# Reading a minibinder interface with a YhcH/YjgK/YiaL family protein

The target is a YhcH/YjgK/YiaL family protein.

Target sequence: MIIDALATAARNPLYPAALRQMLTTILEHRPENLPAGRYQVQGDQMFFNVVEGETRPLASQKPEFHRQYLDVHIVLEGHEVIGAGVAGPEPTLSEPFNAAHDIGFCPAIPGETQIHLQPGELAVIFPGELHRPMSTCQAPAALRKIVAKIDRALLG

Starting minibinder sequence: MKEILEKIRKDFEKGLKIYKEEGEFVGSEEVEINSPDTNAEKMEIHSFSSKEGLKLQVVLKSKEGKEVVFILSKEDIEKELEKILKEKLKELE

Folding the sequences together gives this model.
């Protein structure tokens, strides 16, 4: 996982080219005023969604993971806590893996770290990394964010 | 047409369950259409969370490469889906 600032992250030469392209494309869209919905960057391999919703208590959120796509979570308005864990052996699933939506759920995140994101901050969550986004340690509140998806095949 | 309606409703129901539990949902599904009653051969369903709740962006694709794109709210899916889909399939031709 990576924690960074949207304004400067695309300049980091240590990042894969696909990640830098995604971040640059998002900046070019001027995301502060972008309507909720899906935005295509490169077919189904690179796309992002502007998401609007409400945060929930961290303890109430189900841990999830992906097999094919990495996530980039970018806060635009509000504040987000993401409970996160490093990649390890795939956990016991709480329900069958949803291949159509590339998502699995599990009961817990061993060694969970809280990632606290302010507007303009981002977290990259790699395939196999357990996470529970859309969370707060305070009262539920409105959140506007980007969730970007990059096919892991492009990280080669 | 009934196949397309059923797939949209099922996708929305699955996404809505996750949205209600997690406070957000982002998802995509690609569906092959094998109906002789329509020119559509493929449908993409993209779920996203908005201030108004969970919505679907639907892309209908014809055998000739024409595309029709539209957004469905929860109310659209519950009350107007058949009417909207009929109009969009006609637009695809």
């Amino acid at each position: 996982m990576i924690i960074d600032a949207l304004a400067t992250a695309a300049r980091n030469p240590l990042y894969p080219a696909a990640l830098r392209q995604m971040l640059t494309t998002i900046l070019e869209h001027r995301p502060e005023n972008l309507p909720a919905g899906r935005y295509q960057v490169q077919g189904d391999q690179m796309f992002f969604n502007v998401v609007e919703g409400e945060t929930r208590p961290l303890a109430s959120q189900k841990p999830e993971f992906h097999r094919q796509y990495l996530d980039v979570h970018i806060v635009l308005e509000g504040h987000e806590v993401i409970g996160a864990g490093v990649a390890g052996p795939e956990p016991t699933l709480s329900e069958p893996f949803n291949a159509a939506h590339d998502i699995g759920f599990c009961p817990a995140i061993p060694g969970e770290t809280q990632i606290h994101l302010q507007p303009g901050e981002l977290a990259v969550i790699f395939p196999g990394e357990l996470h529970r986004p859309m969370s707060t340690c305070q009262a539920p509140a409105a959140l506007r964010k980007i969730v970007a998806k990059i096919d892991r095949a492009l990280l080669g | 047409m009934k196949e397309i309606l059923e797939k949209i409703r099922k996708d929305f129901e699955k996404g809505l369950k996750i949205y209600k539990e997690e406070g957000e949902f982002v998802g995509s599904e690609e569906v092959e259409i094998n109906s002789p009653d329509t020119n559509a051969e493929k449908m993409e369903i993209h779920s996203f969370s908005s201030k108004e709740g969970l919505k679907l962006q639907v892309v209908l694709k014809s055998k000739e490469g024409k595309e029709v794109v539209f957004i469905l709210s929860k109310e659209d899916i519950e009350k107007e889906l058949e009417k909207i889909l009929k109009e969009k399939l006609k637009e695809l031709e």

All structures and outcomes here are computed rather than measured, so experiments might tell a different story.

## The second strand, first helix and adjoining loop

Q: Say what E44W does to the binder's interaction with the target.

A: It is predicted to loosen the interaction relative to the parent, meaning the best design so far. Binder Glu44, in the second strand, has no lasting contact with the target, and the tryptophan variant cannot be placed on the target reliably. The contacts do not explain the loss, and the starting design remains the parent.

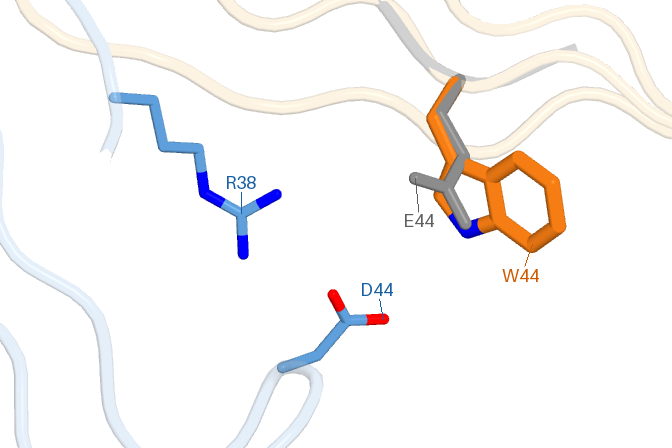
E44W is overlaid on the parent's pose, with the old side chain in gray, the new one in orange, and target Arg38 and Asp44 in blue. In every panel, a dashed line is a polar contact in that particular model; only those that persist from model to model count as bonds in the text.

Q: Would the E22W variant outcompete the parent for the target?

A: No, it is predicted to lose. Binder Glu22, in the first helix, hydrogen-bonds through its backbone to target Gln61, while its side chain lies against target Lys62 and bonds to that residue's backbone. With tryptophan, no dependable binding arrangement emerges. The bulky ring may be a poor substitute for a slim polar group, and the change is dropped.

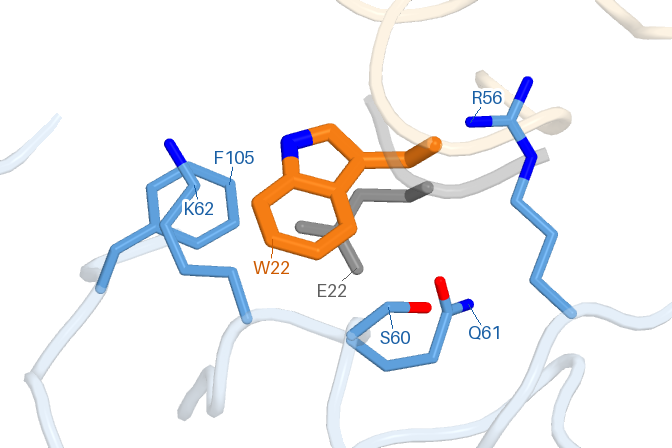
E22W is shown with target Arg56, Ser60, Gln61, Lys62 and Phe105.

Q: True or false: with V26T, the binder no longer binds the target as well as the parent.

A: False; it is expected to bind about as well. Valine and threonine have similar shapes, and at this binder loop position both rest against target Asn49. Nearby, binder Glu24 loses a salt bridge to target Lys145 but also escapes the like charge of target Glu80. The parent keeps Val26.

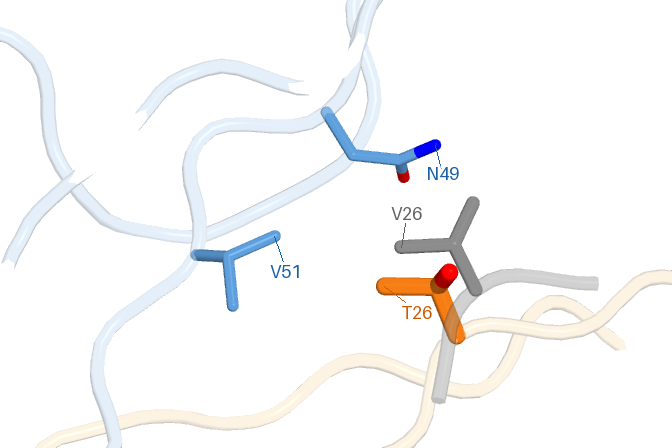
V26T is shown beside target Asn49 and Val51.

Q: Would D11I hurt how this binder sticks to the target?

A: No, the prediction shows no real effect. Binder Asp11, in the first helix, only grazes target His101, and isoleucine finds no steady partner. Contacts shuffle elsewhere, with the salt bridge to target Lys62 passing from binder Glu21 to Glu22, but the change is not kept.

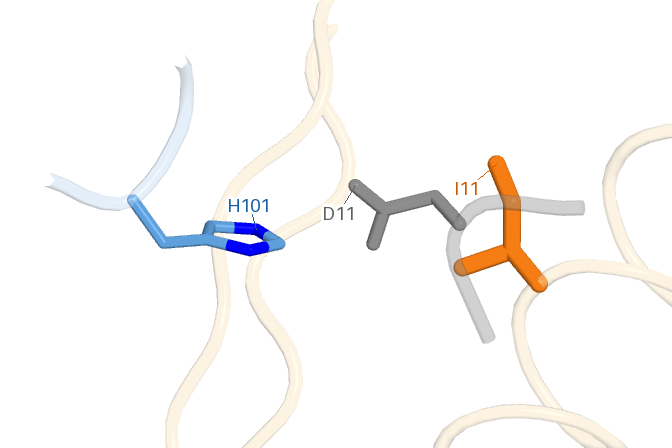
D11I is shown near target His101.

Q: Quick question: does D11P make the binder bind the target better?

A: No, predicted binding is worse. Where binder Asp11 brushes target His101, the proline variant has no trustworthy placement at all. Since isoleucine is tolerated here, the likely trouble is proline itself, which lacks the backbone hydrogen that holds a helix together. Asp11 stays.

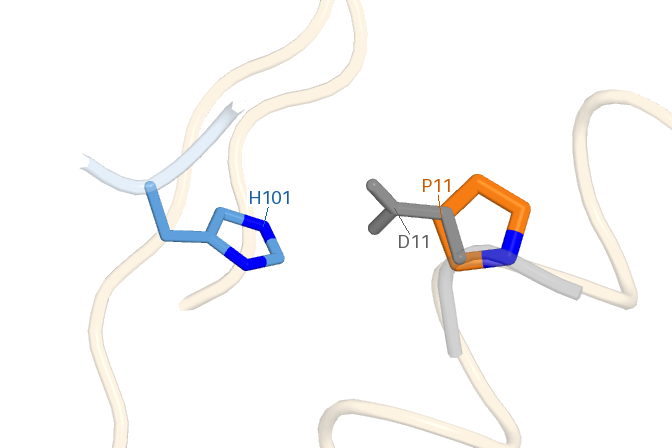
D11P is shown near target His101.

Q: Say what I18S does to the interaction with the target.

A: Nothing notable; the modelled interaction holds. Binder Ile18, further along the helix, leans on target Phe105, and the smaller serine gives that up. Meanwhile binder Gly23 gains a backbone hydrogen bond with target Glu54, and binder Glu24 meets target Val51, which may compensate. The parent is unchanged.

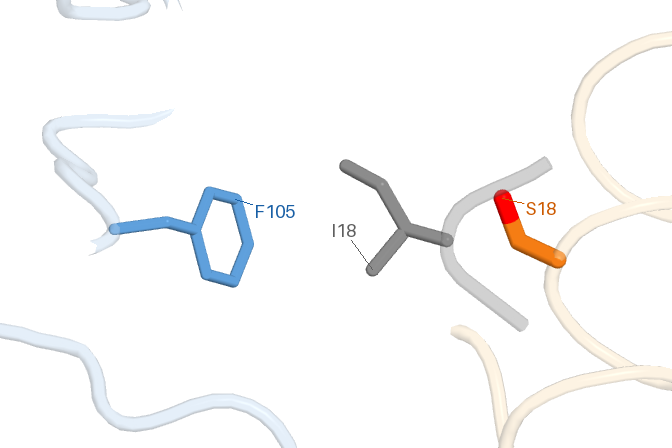
I18S is shown beside target Phe105.

Q: Would the D11E variant outcompete the parent for the target?

A: Plausibly not; the predictions look evenly matched. Glutamate is a carbon longer than binder Asp11 and turns a glancing touch on target His101 into a hydrogen bond. Such a bond may be worth little when water can satisfy the same groups. The change is not carried forward.

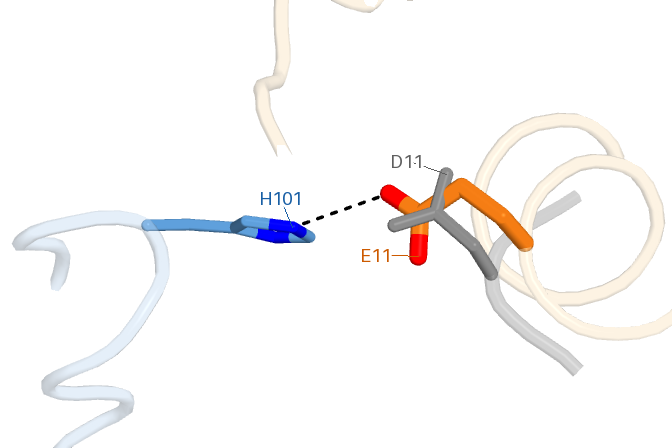
D11E is shown with target His101.

## The binder's strands

Q: True or false: with F48P, the binder no longer binds the target as well as the parent.

A: True, it is predicted to bind less well. Binder Phe48, in the second strand, covers target Ala36 and Gly37, whereas the proline variant has no convincing fit. Proline may distort the strand just where the next binder residue, Ser49, pairs its backbone with that of target Glu52. Phe48 stays.

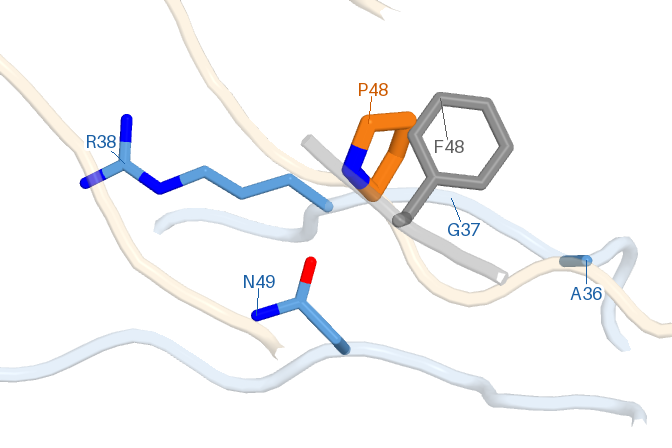
F48P is overlaid on the parent's pose beside target Ala36, Gly37, Arg38 and Asn49.

Q: Would E29N hurt how this binder sticks to the target?

A: No, little effect is expected. Binder Glu29, in the first strand, has no regular partner on the target, and asparagine only skims target His101. This step seems to leave the important contacts alone, and the parent stands.

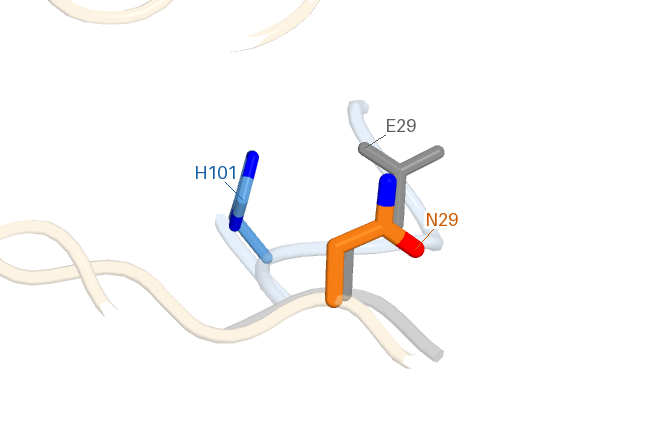
E29N is shown near target His101.

## Where the first helix meets the loop

Q: Quick question: does E22Q make the binder bind the target better?

A: Yes, predicted binding goes up by a large margin. Binder Gln22 keeps glutamate's hydrogen bonds to target Gln61 and the backbone of target Lys62, still lies against that lysine, and now also touches target Phe105. It no longer holds a negative charge next to target Glu64. The likely lesson is that a neutral amide preserves a useful shape while removing repulsion. This variant becomes the parent.

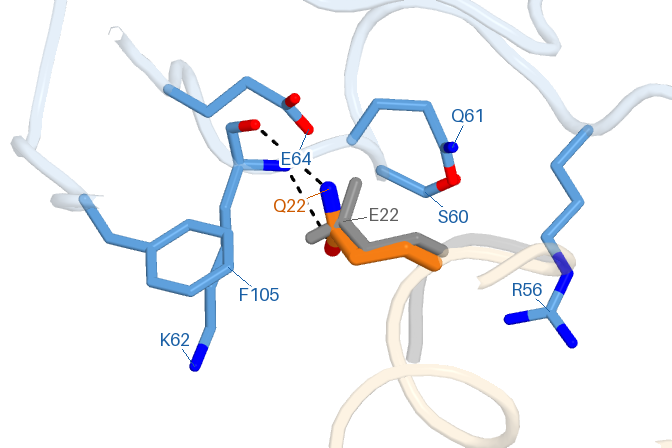
E22Q is shown among target Arg56, Gln61, Lys62, Glu64 and Phe105.

Q: Say what G23L does to the interaction with the target.

A: It greatly loosens the predicted interaction. Binder Gly23, at the start of the loop, lightly touches target Arg56 and Met134, and with leucine the binder's position becomes uncertain. There may be no room for a side chain, or the turn may need backbone angles that suit glycine. Gly23 stays, a reminder that light contact does not make a residue dispensable.

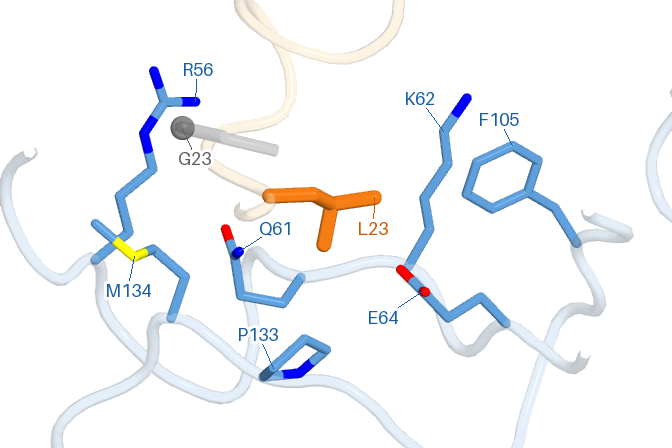
G23L is overlaid on the parent's pose among target residues including Arg56, Pro133 and Met134.

Q: Would the E24Y variant outcompete the parent for the target?

A: Yes, by prediction it would. Binder Glu24, in the loop, touches target Met134 and forms a salt bridge with target Lys145, but sits near the like charge of target Glu80. Tyrosine gives up both charge interactions and settles against target Val51, Pro133 and Met134. An aromatic ring probably suits this nonpolar patch, enough to outweigh a hydrogen bond lost between binder Ser28 and target Arg38. E24Y joins E22Q in the parent.

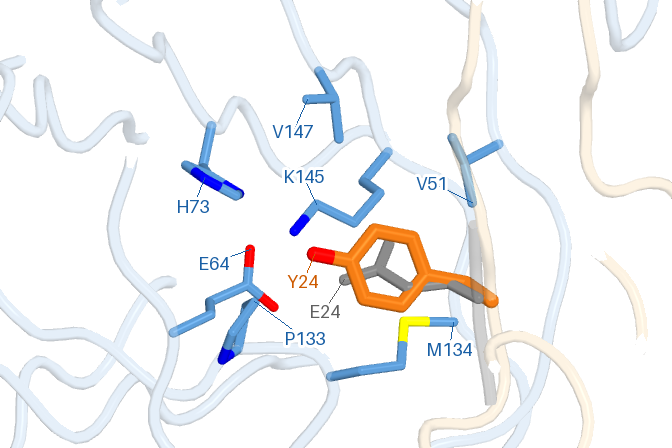
E24Y is shown among target residues including Val51, Pro133, Met134 and Lys145.

Q: True or false: with K20E, the binder no longer binds the target as well as the parent.

A: False; computed binding is about the same. Binder Lys20, in the first helix, hydrogen-bonds to target Arg56 through its backbone, and glutamate does likewise. A backbone contact can survive a side-chain swap, which may be why reversing the charge matters so little. Lys20 is retained.

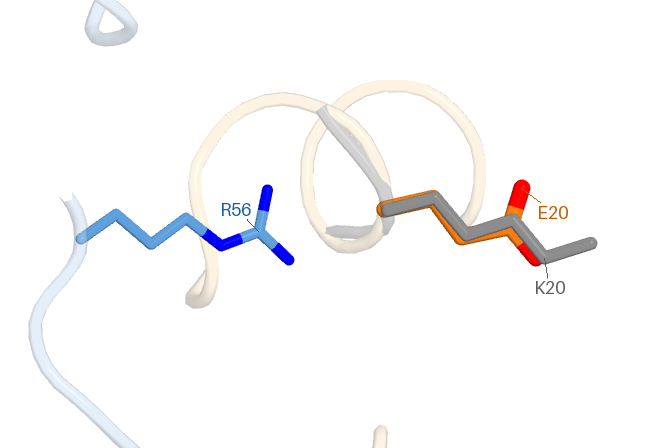
K20E is shown beside target Arg56.

## Along the second strand

Q: Would H46W hurt how this binder sticks to the target?

A: Yes, it is predicted to hurt. Binder His46 both rests on target Arg38 and hydrogen-bonds to it, while tryptophan keeps only the packing. The backbone of binder Ser47 gains a bond to target Asn49, but that apparently cannot replace what the smaller, more polar ring provides. His46 stays.

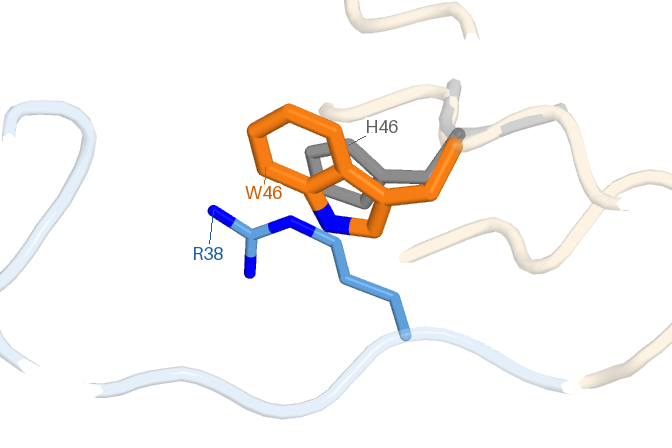
H46W is shown beside target Arg38.

Q: Quick question: does F48V make the binder bind the target better?

A: No, modelled binding stays about level. Valine covers target Ala36 and Gly37 just as binder Phe48 does. Taken with the proline step, this suggests that a strand-friendly nonpolar residue is enough here, with or without a ring. The parent keeps Phe48.

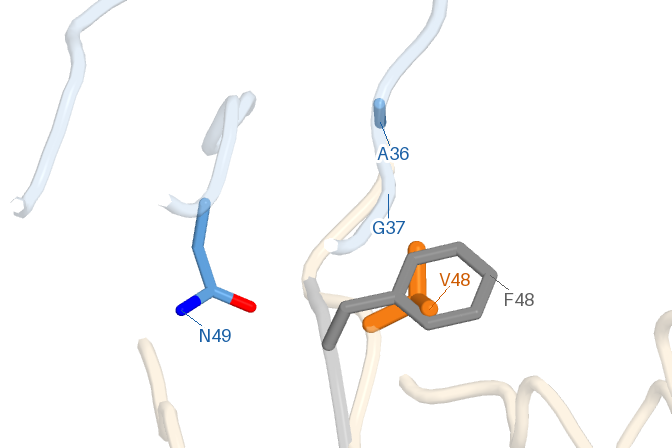
F48V is shown with target Ala36, Gly37 and Asn49.

## The target-facing side of the first helix

Q: Say what Q22R does to the interaction with the target.

A: It loosens the computed interaction. Arginine forms a salt bridge with target Glu64 and still touches target Phe105, but loses the hydrogen bond and packing that binder Gln22 makes with target Lys62. Binder Ile18 also leaves target Phe105, and binder Glu21 loses its backbone bond to target Arg56. The charge pairing seems not to repay the disturbed fit, so Gln22 stays.

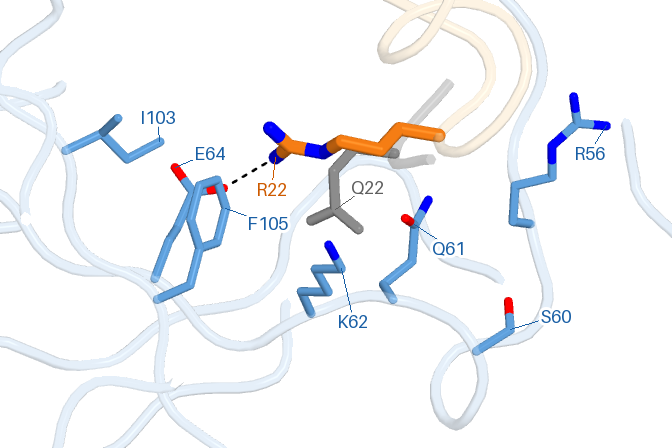
Q22R is shown among target residues including Gln61, Lys62, Glu64 and Phe105.

Q: Would the K14E variant outcompete the parent for the target?

A: Yes, it is expected to. Binder Lys14 makes no persistent contact, and glutamate only brushes target Asn98 and His101. Binder Lys17 also ceases to sit near the like charge of target Lys62. A better charge balance along the helix may help, though such faint contacts do not settle the cause. K14E is carried into the parent.

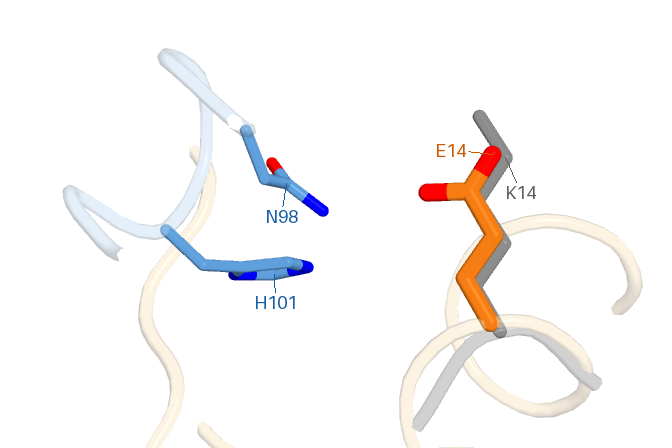
K14E is shown near target Asn98 and His101.

Q: True or false: with Q22W, the binder no longer binds the target as well as the parent.

A: True, it is predicted to bind far less well. Tryptophan spreads over target Lys62, Glu64, Ile103 and Phe105, but lacks the hydrogen bond from binder Gln22 to the target's Lys62 backbone. Binder Ile18 also parts from target Phe105, and binder Val26 from target Val147. The ring may wedge its neighbours away from the surface, and the change is dropped.

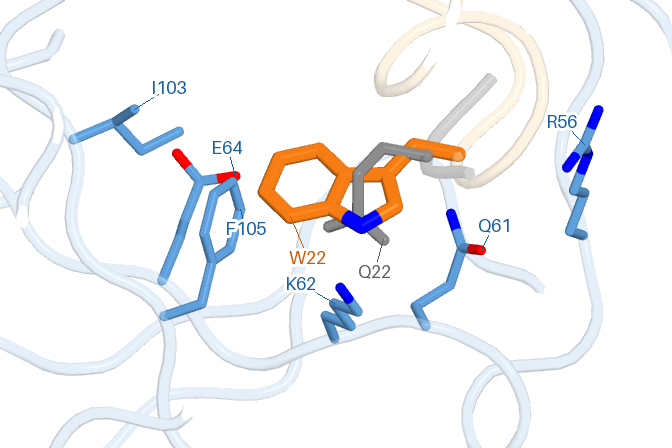
Q22W is shown with target Arg56, Gln61, Lys62, Glu64, Ile103 and Phe105.

## The whole interface

The best design overall carries K14E, E22Q and E24Y. It is predicted to bind far better than the starting design, and its interface is modelled with confidence.

Final sequence: MKEILEKIRKDFEEGLKIYKEQGYFVGSEEVEINSPDTNAEKMEIHSFSSKEGLKLQVVLKSKEGKEVVFILSKEDIEKELEKILKEKLKELE

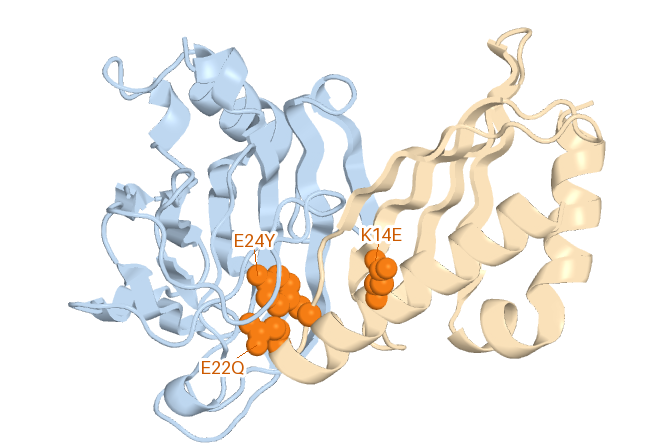
The final complex is shown with the target in pale blue, the binder in pale orange, and the side chains changed by K14E, E22Q and E24Y as orange spheres.

Against this target, the predictions favor a close fit where the binder's first helix turns into its loop. Binder position 22 does best with neutral glutamine, which bonds to the backbone of target Lys62 without repelling target Glu64. Glycine is favored at binder position 23, and tyrosine at 24, against the target's Val51, Pro133 and Met134. Earlier in the helix, glutamate is preferred to lysine at 14, for less certain reasons.

On the binder's second strand, the predictions favor histidine at 46, hydrogen-bonded to target Arg38, and a nonpolar residue such as phenylalanine or valine at 48. Backbone hydrogen bonds complete the interface, from binder Lys20 and Glu21 to target Arg56 and from binder Ser49 and Lys51 to target Glu52. Binder positions 18, 20, 26 and 29 tolerate the changes tried, as does 11 apart from proline.

The predictions argue against proline at binder positions 11 and 48, leucine at 23, tryptophan at 22, 44 or 46, and either glutamate or arginine at 22. An added salt bridge or broader packing is no guarantee of better predicted binding when it costs contacts already in place.